Nanobody design against a Lactococcus helix-turn-helix transcriptional regulator

Target, the helix-turn-helix regulator: MHKNRLKEIRLEKGLTQKQLAQSLEVSPQMVLSWEKGLRNPKESTLEKIANALDVPVDYLTGKIYQIDLTVYEPSEDDIRAVKELIDNYFKKRKK

Starting binder, a nanobody (VHH): EVQLVESGGGVVQPGGSLRLSCVASRIFFSLSSMAWYRQTPGNQRDWLATILPRGSKFYADSVKGRFTVSRDNAKNTVYLQMNSLRPEDTALYYCRDNYEGYWGQGTLVTVSS

A model of the two together, with the target as the first chain:
């Protein structure tokens, strides 16, 4: 839970370490070291990574977990229905 | 069923431009990272560019500054604008759905020299 989620998010976005490294102008070894937690990016570098991957920094660092519904073009009713499904799932799971 | 159809290939002189299109027939196009690759005979497919669902773009060094990837999620289409074409850009160009790994059939680009 203290590890950043760089590897998970990179793979979700369909990128190799080399492809991401080229975009960030770093070596693929640097990306690997970040993913393994051998080096910790500075805050400014974390913002560059998050922007490149189209995620909030807090999602990258594991401070929050969120679901972006924008790609589904939801109506207000859709959003309300999804919130209800989420609430019901977690209510049942706790019992 | 997922199907990717590339178009816009053709014959162009060196220094010319072409715009490739790839139309996806799938329900979740807007969730997928899309990529362009090219292949010459006897070689593996070379990665060129990737565009994320929300529009962040990644390029191979060999095409950076000359090629631009873009997408129109309403039309389920990804584009590759190719400028300053060189004979070495002659290849079969493929789009790829990086989420599920589907490939198109390819569109041929020939840069005559």
């Amino acid at each position: 839970m203290h590890k950043n989620r760089l590897k998970e998010i990179r793979l979700e976005k369909g990128l190799t370490q080399k492809q991401l490294a080229q975009s960030l102008e770093v070596s693929p070894q640097m990306v690997l070291s970040w993913e393994k937690g051998l080096r910790n990016p500075k805050e400014s570098t974390l913002e560059k990574i998050a922007n490149a991957l189209d995620v909030p920094v807090d999602y990258l660092t594991g401070k929050i977990y969120q679901i972006d519904l924008t790609v589904y073009e939801p109506s207000e009713d859709d959003i309300r229905a999804v919130k209800e499904l989420i609430d019901n799932y977690f209510k049942k799971r706790k019992k | 069923e997922v199907q990717l159809v590339e178009s816009g290939g053709g014959v162009v002189q060196p220094g010319g431009s072409l715009r490739l299109s790839c139309v996806a027939s799938r329900i979740f196009f807007s969730l997928s990272s899309m990529a362009w690759y090219r292949q010459t005979p006897g070689n593996q497919r070379d990665w060129l560019a990737t565009i994320l669902p929300r529009g962040s773009k990644f390029y191979a060094d060999s095409v950076k500054g000359r090629f631009t990837v873009s997408r129109d999620n309403a039309k389920n289409t990804v584009y590759l604008q190719m400028n300053s074409l060189r004979p070495e850009d002659t290849a079969l160009y493929y789009c790829r759905d990086n989420y599920e790994g589907y490939w198109g059939q390819g569109t041929l680009v020939t840069v005559s020299s």

The site took in three stretches of the target: K13 to S23, A52 to D54, and D68 to Y72. Residues are numbered sequentially along each chain, not by an antibody scheme. All structures and effects on binding described here came from computation, not experiment.

At the start, the binder's CDR1 lay against target V71 and Y72 and hydrogen-bonded to the backbone of target K13. CDR2 covered target K13, L15, S23 and A52 to D54, and its R54 formed a salt bridge with target D68. CDR3 met target G14, while framework W47 rested on target Q19. Each candidate was made from, and compared with, the working design, meaning the best binder so far. Edited positions always belong to the binder.

1. The first candidate carried S56->R in CDR2, where serine hydrogen-bonded to target D54 through both backbone and side chain. This variant was predicted to be a weaker binder than the working design and was set aside. It had no reliable placement on the target. Arginine might seem a natural partner for aspartate, but its long side chain probably fitted poorly where the loop ran so close to the target.

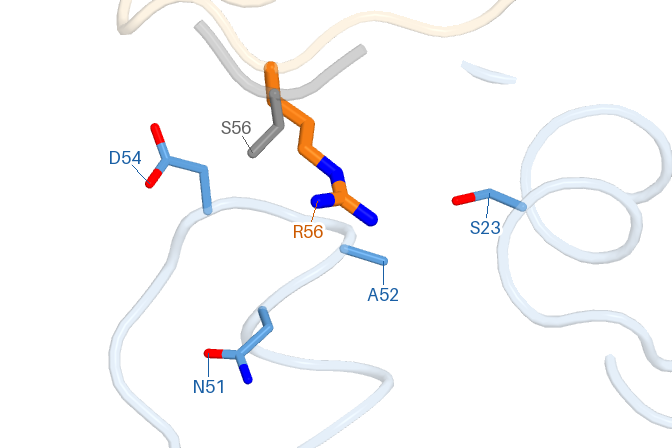
Binder edit S56->R, with the old side chain in gray, the new one in orange, and target S23, N51, A52 and D54 in blue. Only one of the repeated predictions is pictured each time, with dashes for its possible hydrogen bonds; only those that persist from model to model count as bonds in the text.

2. F28->L + S33->R changed two CDR1 residues: F28 lay against target Y72, and S33 hydrogen-bonded to the backbone of target K13. The pair brought a large loss in predicted affinity and was dropped. The binding geometry became uncertain. Arginine may have crowded the target backbone, or leucine may have given up aromatic packing, but the two effects could not be separated.

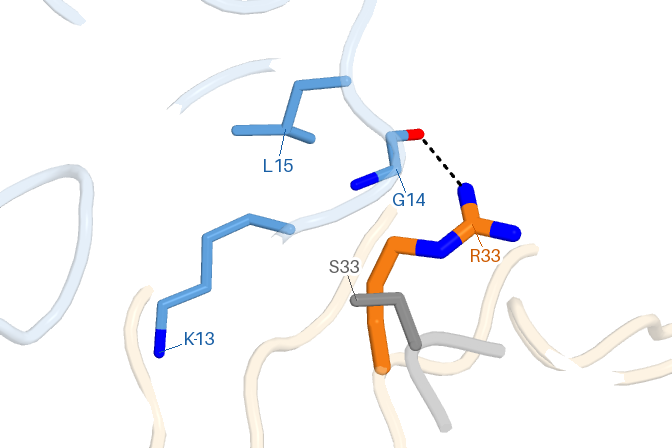
The S33->R edit beside target K13, G14 and L15.

3. N98->M replaced a CDR3 asparagine that touched target G14 and hydrogen-bonded to its backbone. On assessment, the candidate outperformed the working design in predicted binding and took its place. M98 still lay against target G14, though without the hydrogen bond. A flexible nonpolar side chain may have covered this glycine at a lower cost in shed water than an amide did.

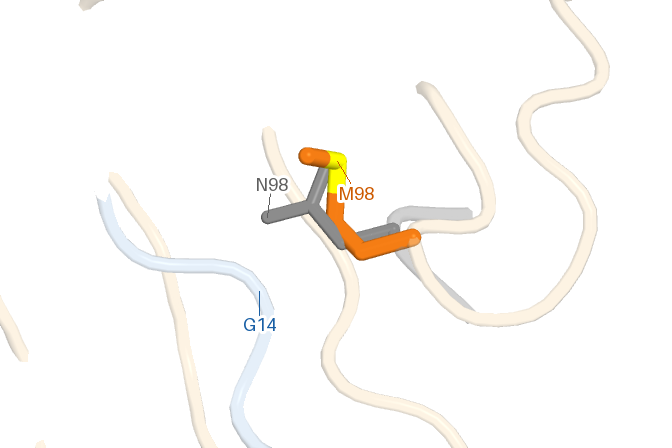
The N98->M edit beside target G14.

4. L52->V shortened a CDR2 leucine nestled against target K13, L53 and D54. The expected effect was much weaker binding, so leucine stayed. No dependable complex emerged. Valine is also hydrophobic, but it is shorter and branches nearer the backbone, so it probably could not fill the same space.

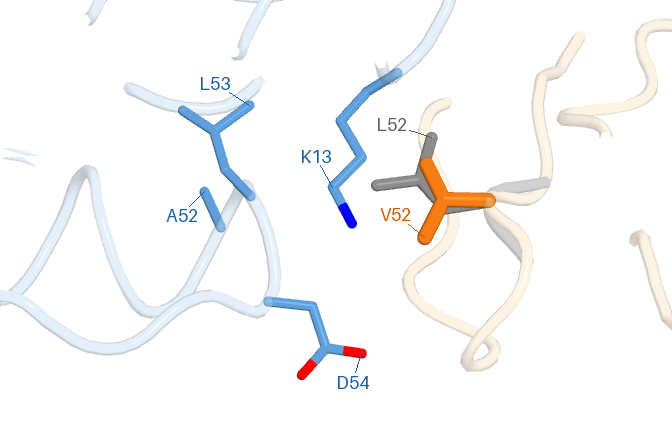
The L52->V edit among target K13, A52, L53 and D54.

5. G55->Y + F58->Y put two tyrosines into CDR2. Binder G55 had only grazed target D54, while F58 rested on target L15, S23 and A52. In predicted binding this was a long step backward, and neither edit was kept. The new contacts could not be established. Losing glycine may have strained the loop, or the added hydroxyl at position 58 may have lacked room.

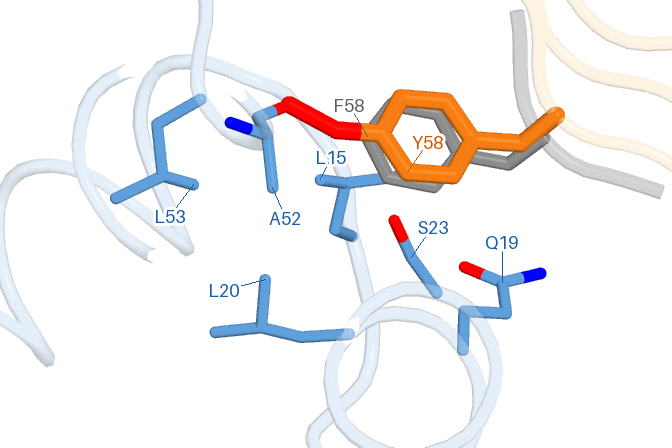
The F58->Y edit with target L15, Q19, L20, S23, A52 and L53.

6. F58->I exchanged the ring lying on target L15, S23 and A52 for a branched aliphatic side chain. The variant was modelled as a weaker binder than the working design and was discarded. I58 kept contact with target L15 and S23 but no longer reached A52, suggesting that a flat ring spanned this patch better.

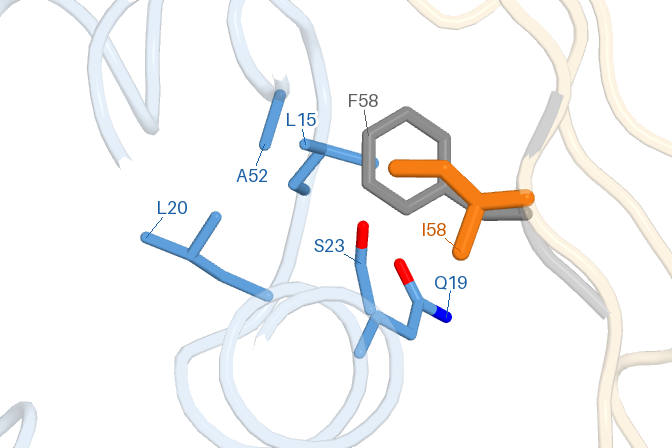
The F58->I edit with target L15, Q19, L20, S23 and A52.

7. L52->T placed a small polar residue where leucine met target K13, L53 and D54. Predicted affinity fell sharply, and the working design stood. The candidate found no convincing position on the target. Threonine has roughly the shape of valine, so it probably shared the same poor fit, with a hydroxyl to bury as well.

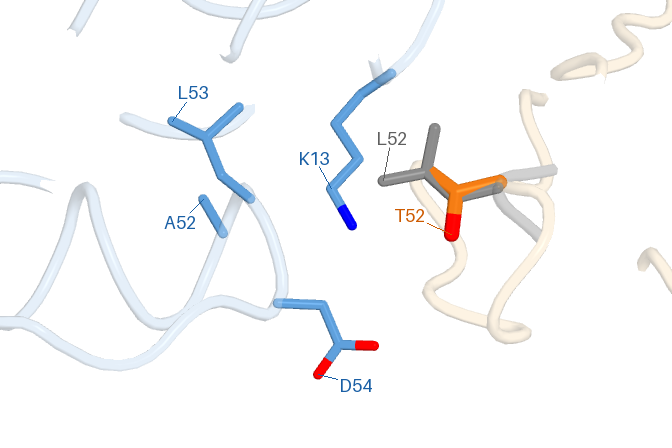
The L52->T edit among target K13, A52, L53 and D54.

8. F28->M altered a CDR1 residue that, in the working design, only brushed target Y72. The candidate performed about like the working design in computed binding, and phenylalanine was retained. M28 made similarly faint contact with target Y72. The ring apparently contributed little at this edge of the interface.

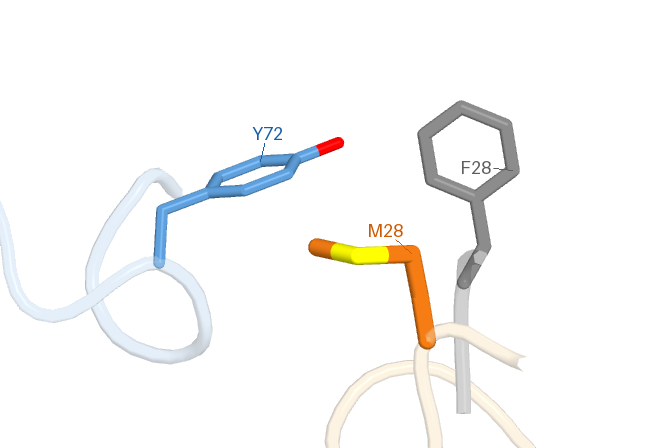
The F28->M edit beside target Y72.

9. S33->I replaced the CDR1 serine that hydrogen-bonded to the backbone of target K13. Binding was predicted to get much weaker, and the edit was not carried forward. No trustworthy arrangement of the two chains was found. Isoleucine has no hydroxyl and is considerably bulkier, so it probably lost the bond and crowded the target backbone too.

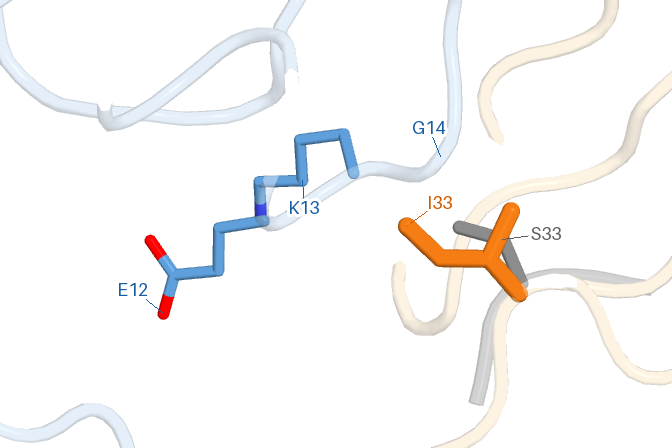
The S33->I variant laid onto the earlier design's pose, near target E12, K13 and G14.

10. L31->P + S56->G edited two loops. In CDR1, L31 lay against target Y72; in CDR2, S56 bonded to target D54 through backbone and side chain. In predicted binding the pair was an improvement, and it joined M98 in the working design. P31 kept the contact with target Y72, G56 kept the backbone bond to target D54, and binder S30 gained a hydrogen bond to the backbone of target V71. Proline may have steadied CDR1, or glycine may have eased the CDR2 turn, but neither edit was tested alone.

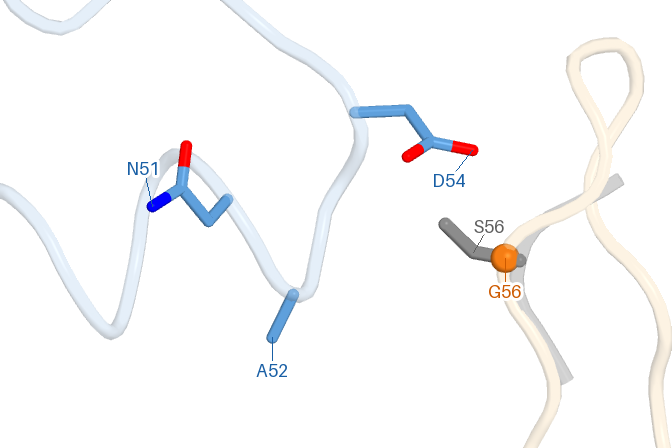
The S56->G edit beside target N51, A52 and D54.

11. T50->Q lengthened a CDR2 residue that sat against target L15. This variant was expected to be a far weaker binder than the working design, so threonine remained. Its placement on the target was unresolved. A longer polar side chain probably found neither room nor a hydrogen-bonding partner beside the target leucine.

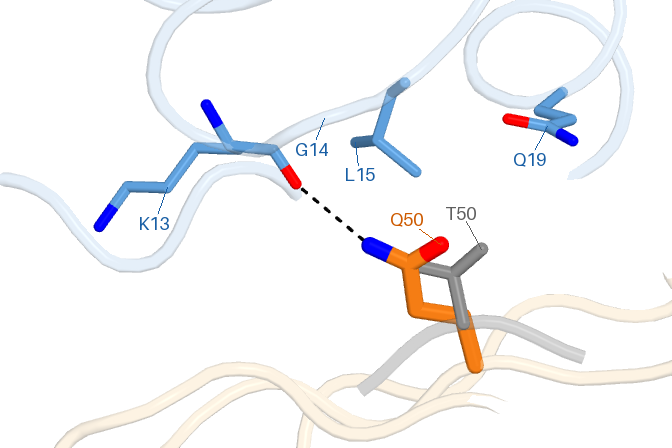
The T50->Q edit with target K13, G14, L15 and Q19.

12. S30->A removed the hydroxyl from a CDR1 serine that touched target V71 and hydrogen-bonded to its backbone. The result was near parity in predicted affinity, and serine stayed. A30 lost those contacts and only skimmed target Y72, while binder framework D61 gained packing and a hydrogen bond with target Q22. Either the serine's bond was worth little, or the gain elsewhere offset its loss.

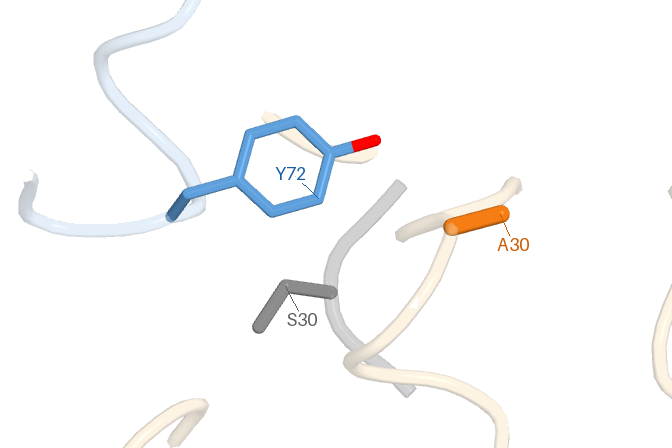
The S30->A edit near target Y72, with the old binder laid onto the new pose.

13. G56->D introduced an acid where the binder's backbone hydrogen-bonded to target D54. The candidate was computed to underperform the working design by a wide margin and was dropped. It gave no well-defined complex. Repulsion between the aspartates was a plausible cause, although the earlier loss with arginine suggested that size mattered here as well as charge.

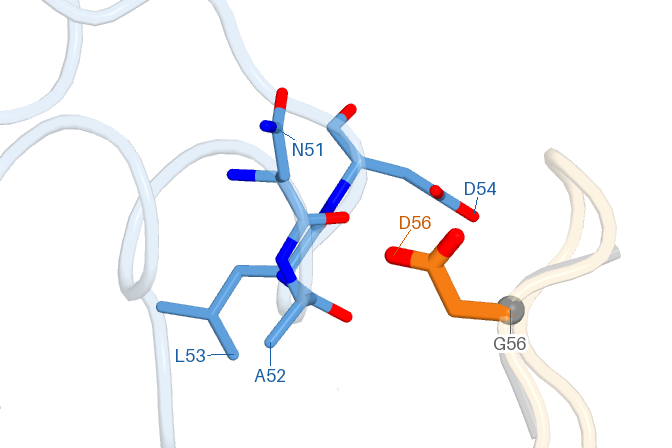
The G56->D variant laid onto the earlier design's pose, near target N51, A52, L53 and D54.

14. S33->I was tried again, now alongside binder P31 and G56, with the serine still bonded to the backbone of target K13. The predicted effect was again much weaker binding, and serine was kept. Once more the binder could not be placed reliably. The intervening edits had apparently done nothing to accommodate a bulky nonpolar residue here.

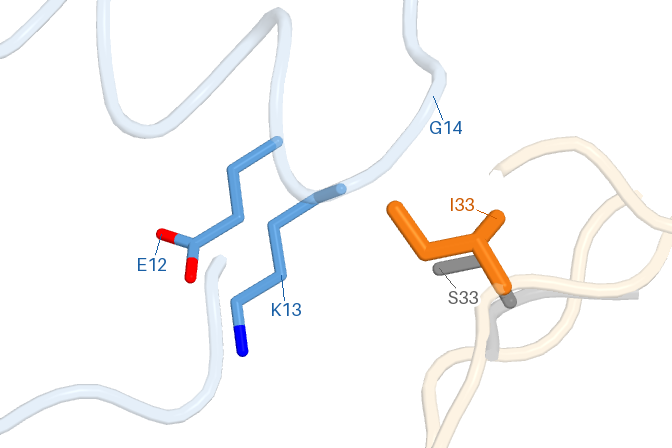
The S33->I variant overlaid on the earlier design's pose, with target E12, K13 and G14.

15. S33->G + F58->S shrank two side chains. Binder S33 bonded to the backbone of target K13, and F58 now covered target L15, L20, S23 and A52. For modelled binding this was a major step backward, and both edits were discarded. The geometry was too uncertain to give contacts. Removing a hydroxyl at one position and a ring at the other probably left too little to hold the target, though the share of each was unknown.

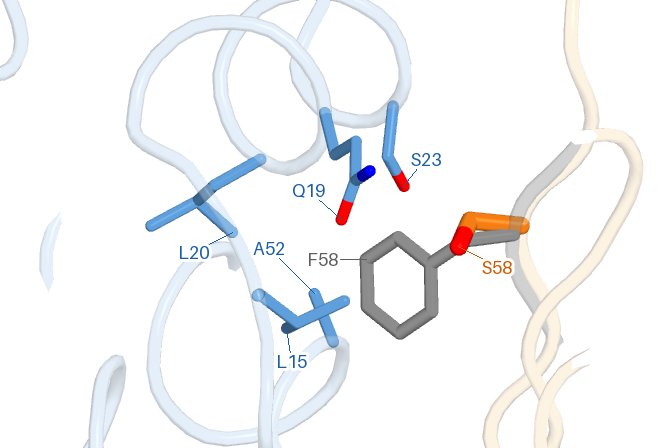
The F58->S edit laid onto the earlier design's pose, with target L15, Q19, L20, S23 and A52.

16. P53->F replaced a CDR2 proline in slight contact with target V71. The variant was predicted to bind far more weakly than the working design, and proline stayed. F53 made no consistent contact with the target. Binder P31 gained contact with target V71, but binder S30 lost its bond to that residue's backbone, binder R54 its packing against target D68, and binder F58 its contact with target L20. These scattered changes suggested that proline helped shape the loop and position its neighbours.

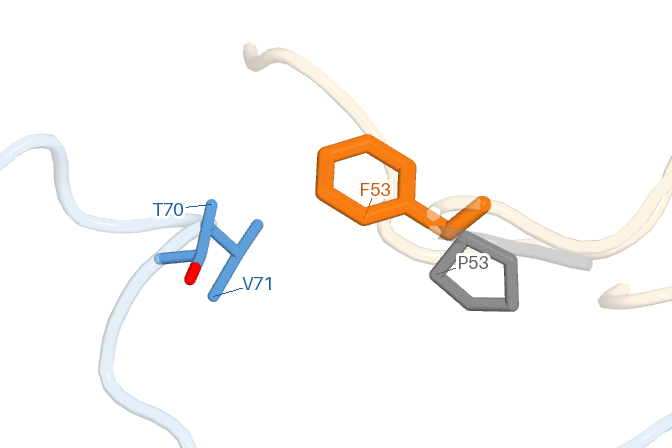
The P53->F edit near target T70 and V71.

17. F58->H put a smaller, polar ring where phenylalanine lay on target L15, L20, S23 and A52. The candidate outperformed the working design in predicted binding and replaced it. H58 still rested on target L15, S23 and A52, though not L20, and added hydrogen bonds to target S23 and the backbone of target A52. Binder P31 gained contact with target V71 as binder S30 lost its packing and bond there. In the binder's framework, D61 came against target Q22 and K64 bonded to that residue's backbone. Histidine probably suited this partly polar patch by keeping a flat ring while satisfying nearby polar groups.

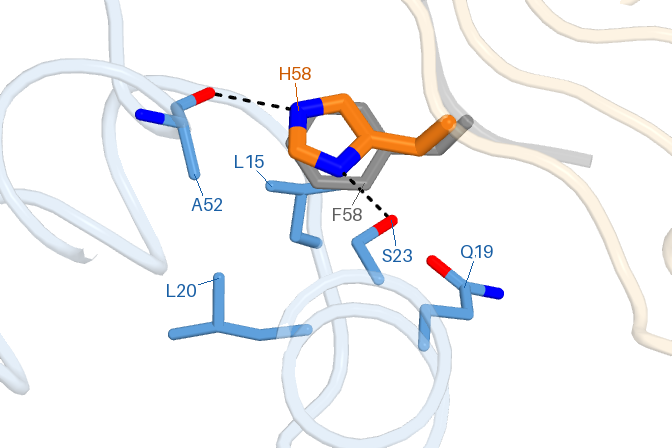
The F58->H edit with target L15, Q19, L20, S23 and A52.

18. L52->F enlarged the CDR2 leucine lying against target K13, L53 and D54. Predicted affinity suffered a large loss, and leucine was retained. No credible binding arrangement emerged. Taken with valine and threonine, the result suggested a space closely matched to leucine, with little tolerance for smaller or larger shapes.

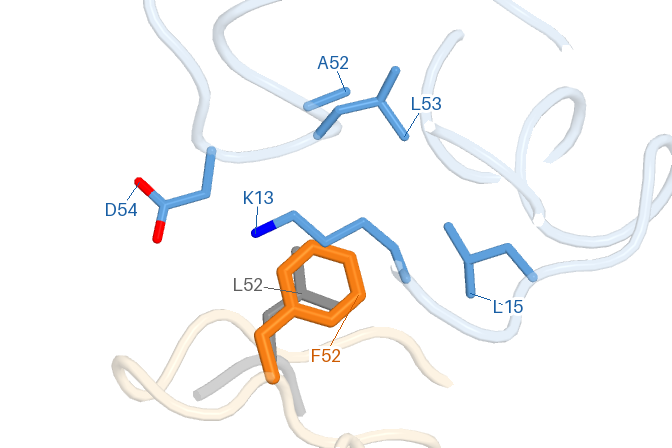
The L52->F edit among target K13, L15, A52, L53 and D54.

The best design overall was candidate 17, which carried L31->P + S56->G + F58->H + N98->M. It was predicted to bind far better than the starting nanobody, and its interface was modelled with confidence.

Final binder: EVQLVESGGGVVQPGGSLRLSCVASRIFFSPSSMAWYRQTPGNQRDWLATILPRGGKHYADSVKGRFTVSRDNAKNTVYLQMNSLRPEDTALYYCRDMYEGYWGQGTLVTVSS

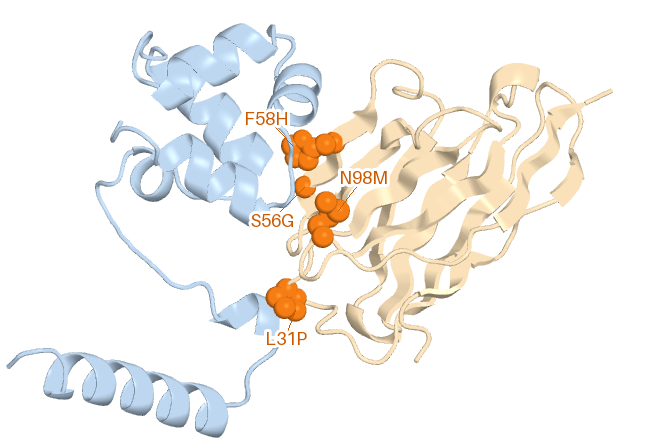
The whole final complex, with the target in pale blue, the binder in pale orange, and side chains that differ from the start as orange spheres.

The predictions favored an interface carried mainly by a closely fitted CDR2. They preferred leucine at binder position 52, against target K13, L53 and D54, and compact threonine at 50, against target L15. Position 58 did best with histidine, a ring able both to cover target L15 and to hydrogen-bond with target S23 and A52. Proline was preferred at 53, probably for loop shape. Position 56 favored a very small residue whose backbone could reach target D54, although glycine's gain was seen only together with binder P31, which lay on target V71 and Y72.

Outside CDR2, the predictions favored serine at binder position 33, bonded to the backbone of target K13. They also favored methionine over asparagine at 98, though M98 was not among the final design's main contacts, leaving its benefit partly unexplained. Binder positions 28 and 30 tolerated methionine and alanine, respectively. The salt bridge from binder R54 to target D68 and the framework contacts with target Q19 and Q22 were present in the final model, but no edit tested them directly. The changes to avoid, by these predictions, were resizing binder L52, adding bulk at 33, 50 or 53, placing a charged side chain at 56, and giving up the ring at 58.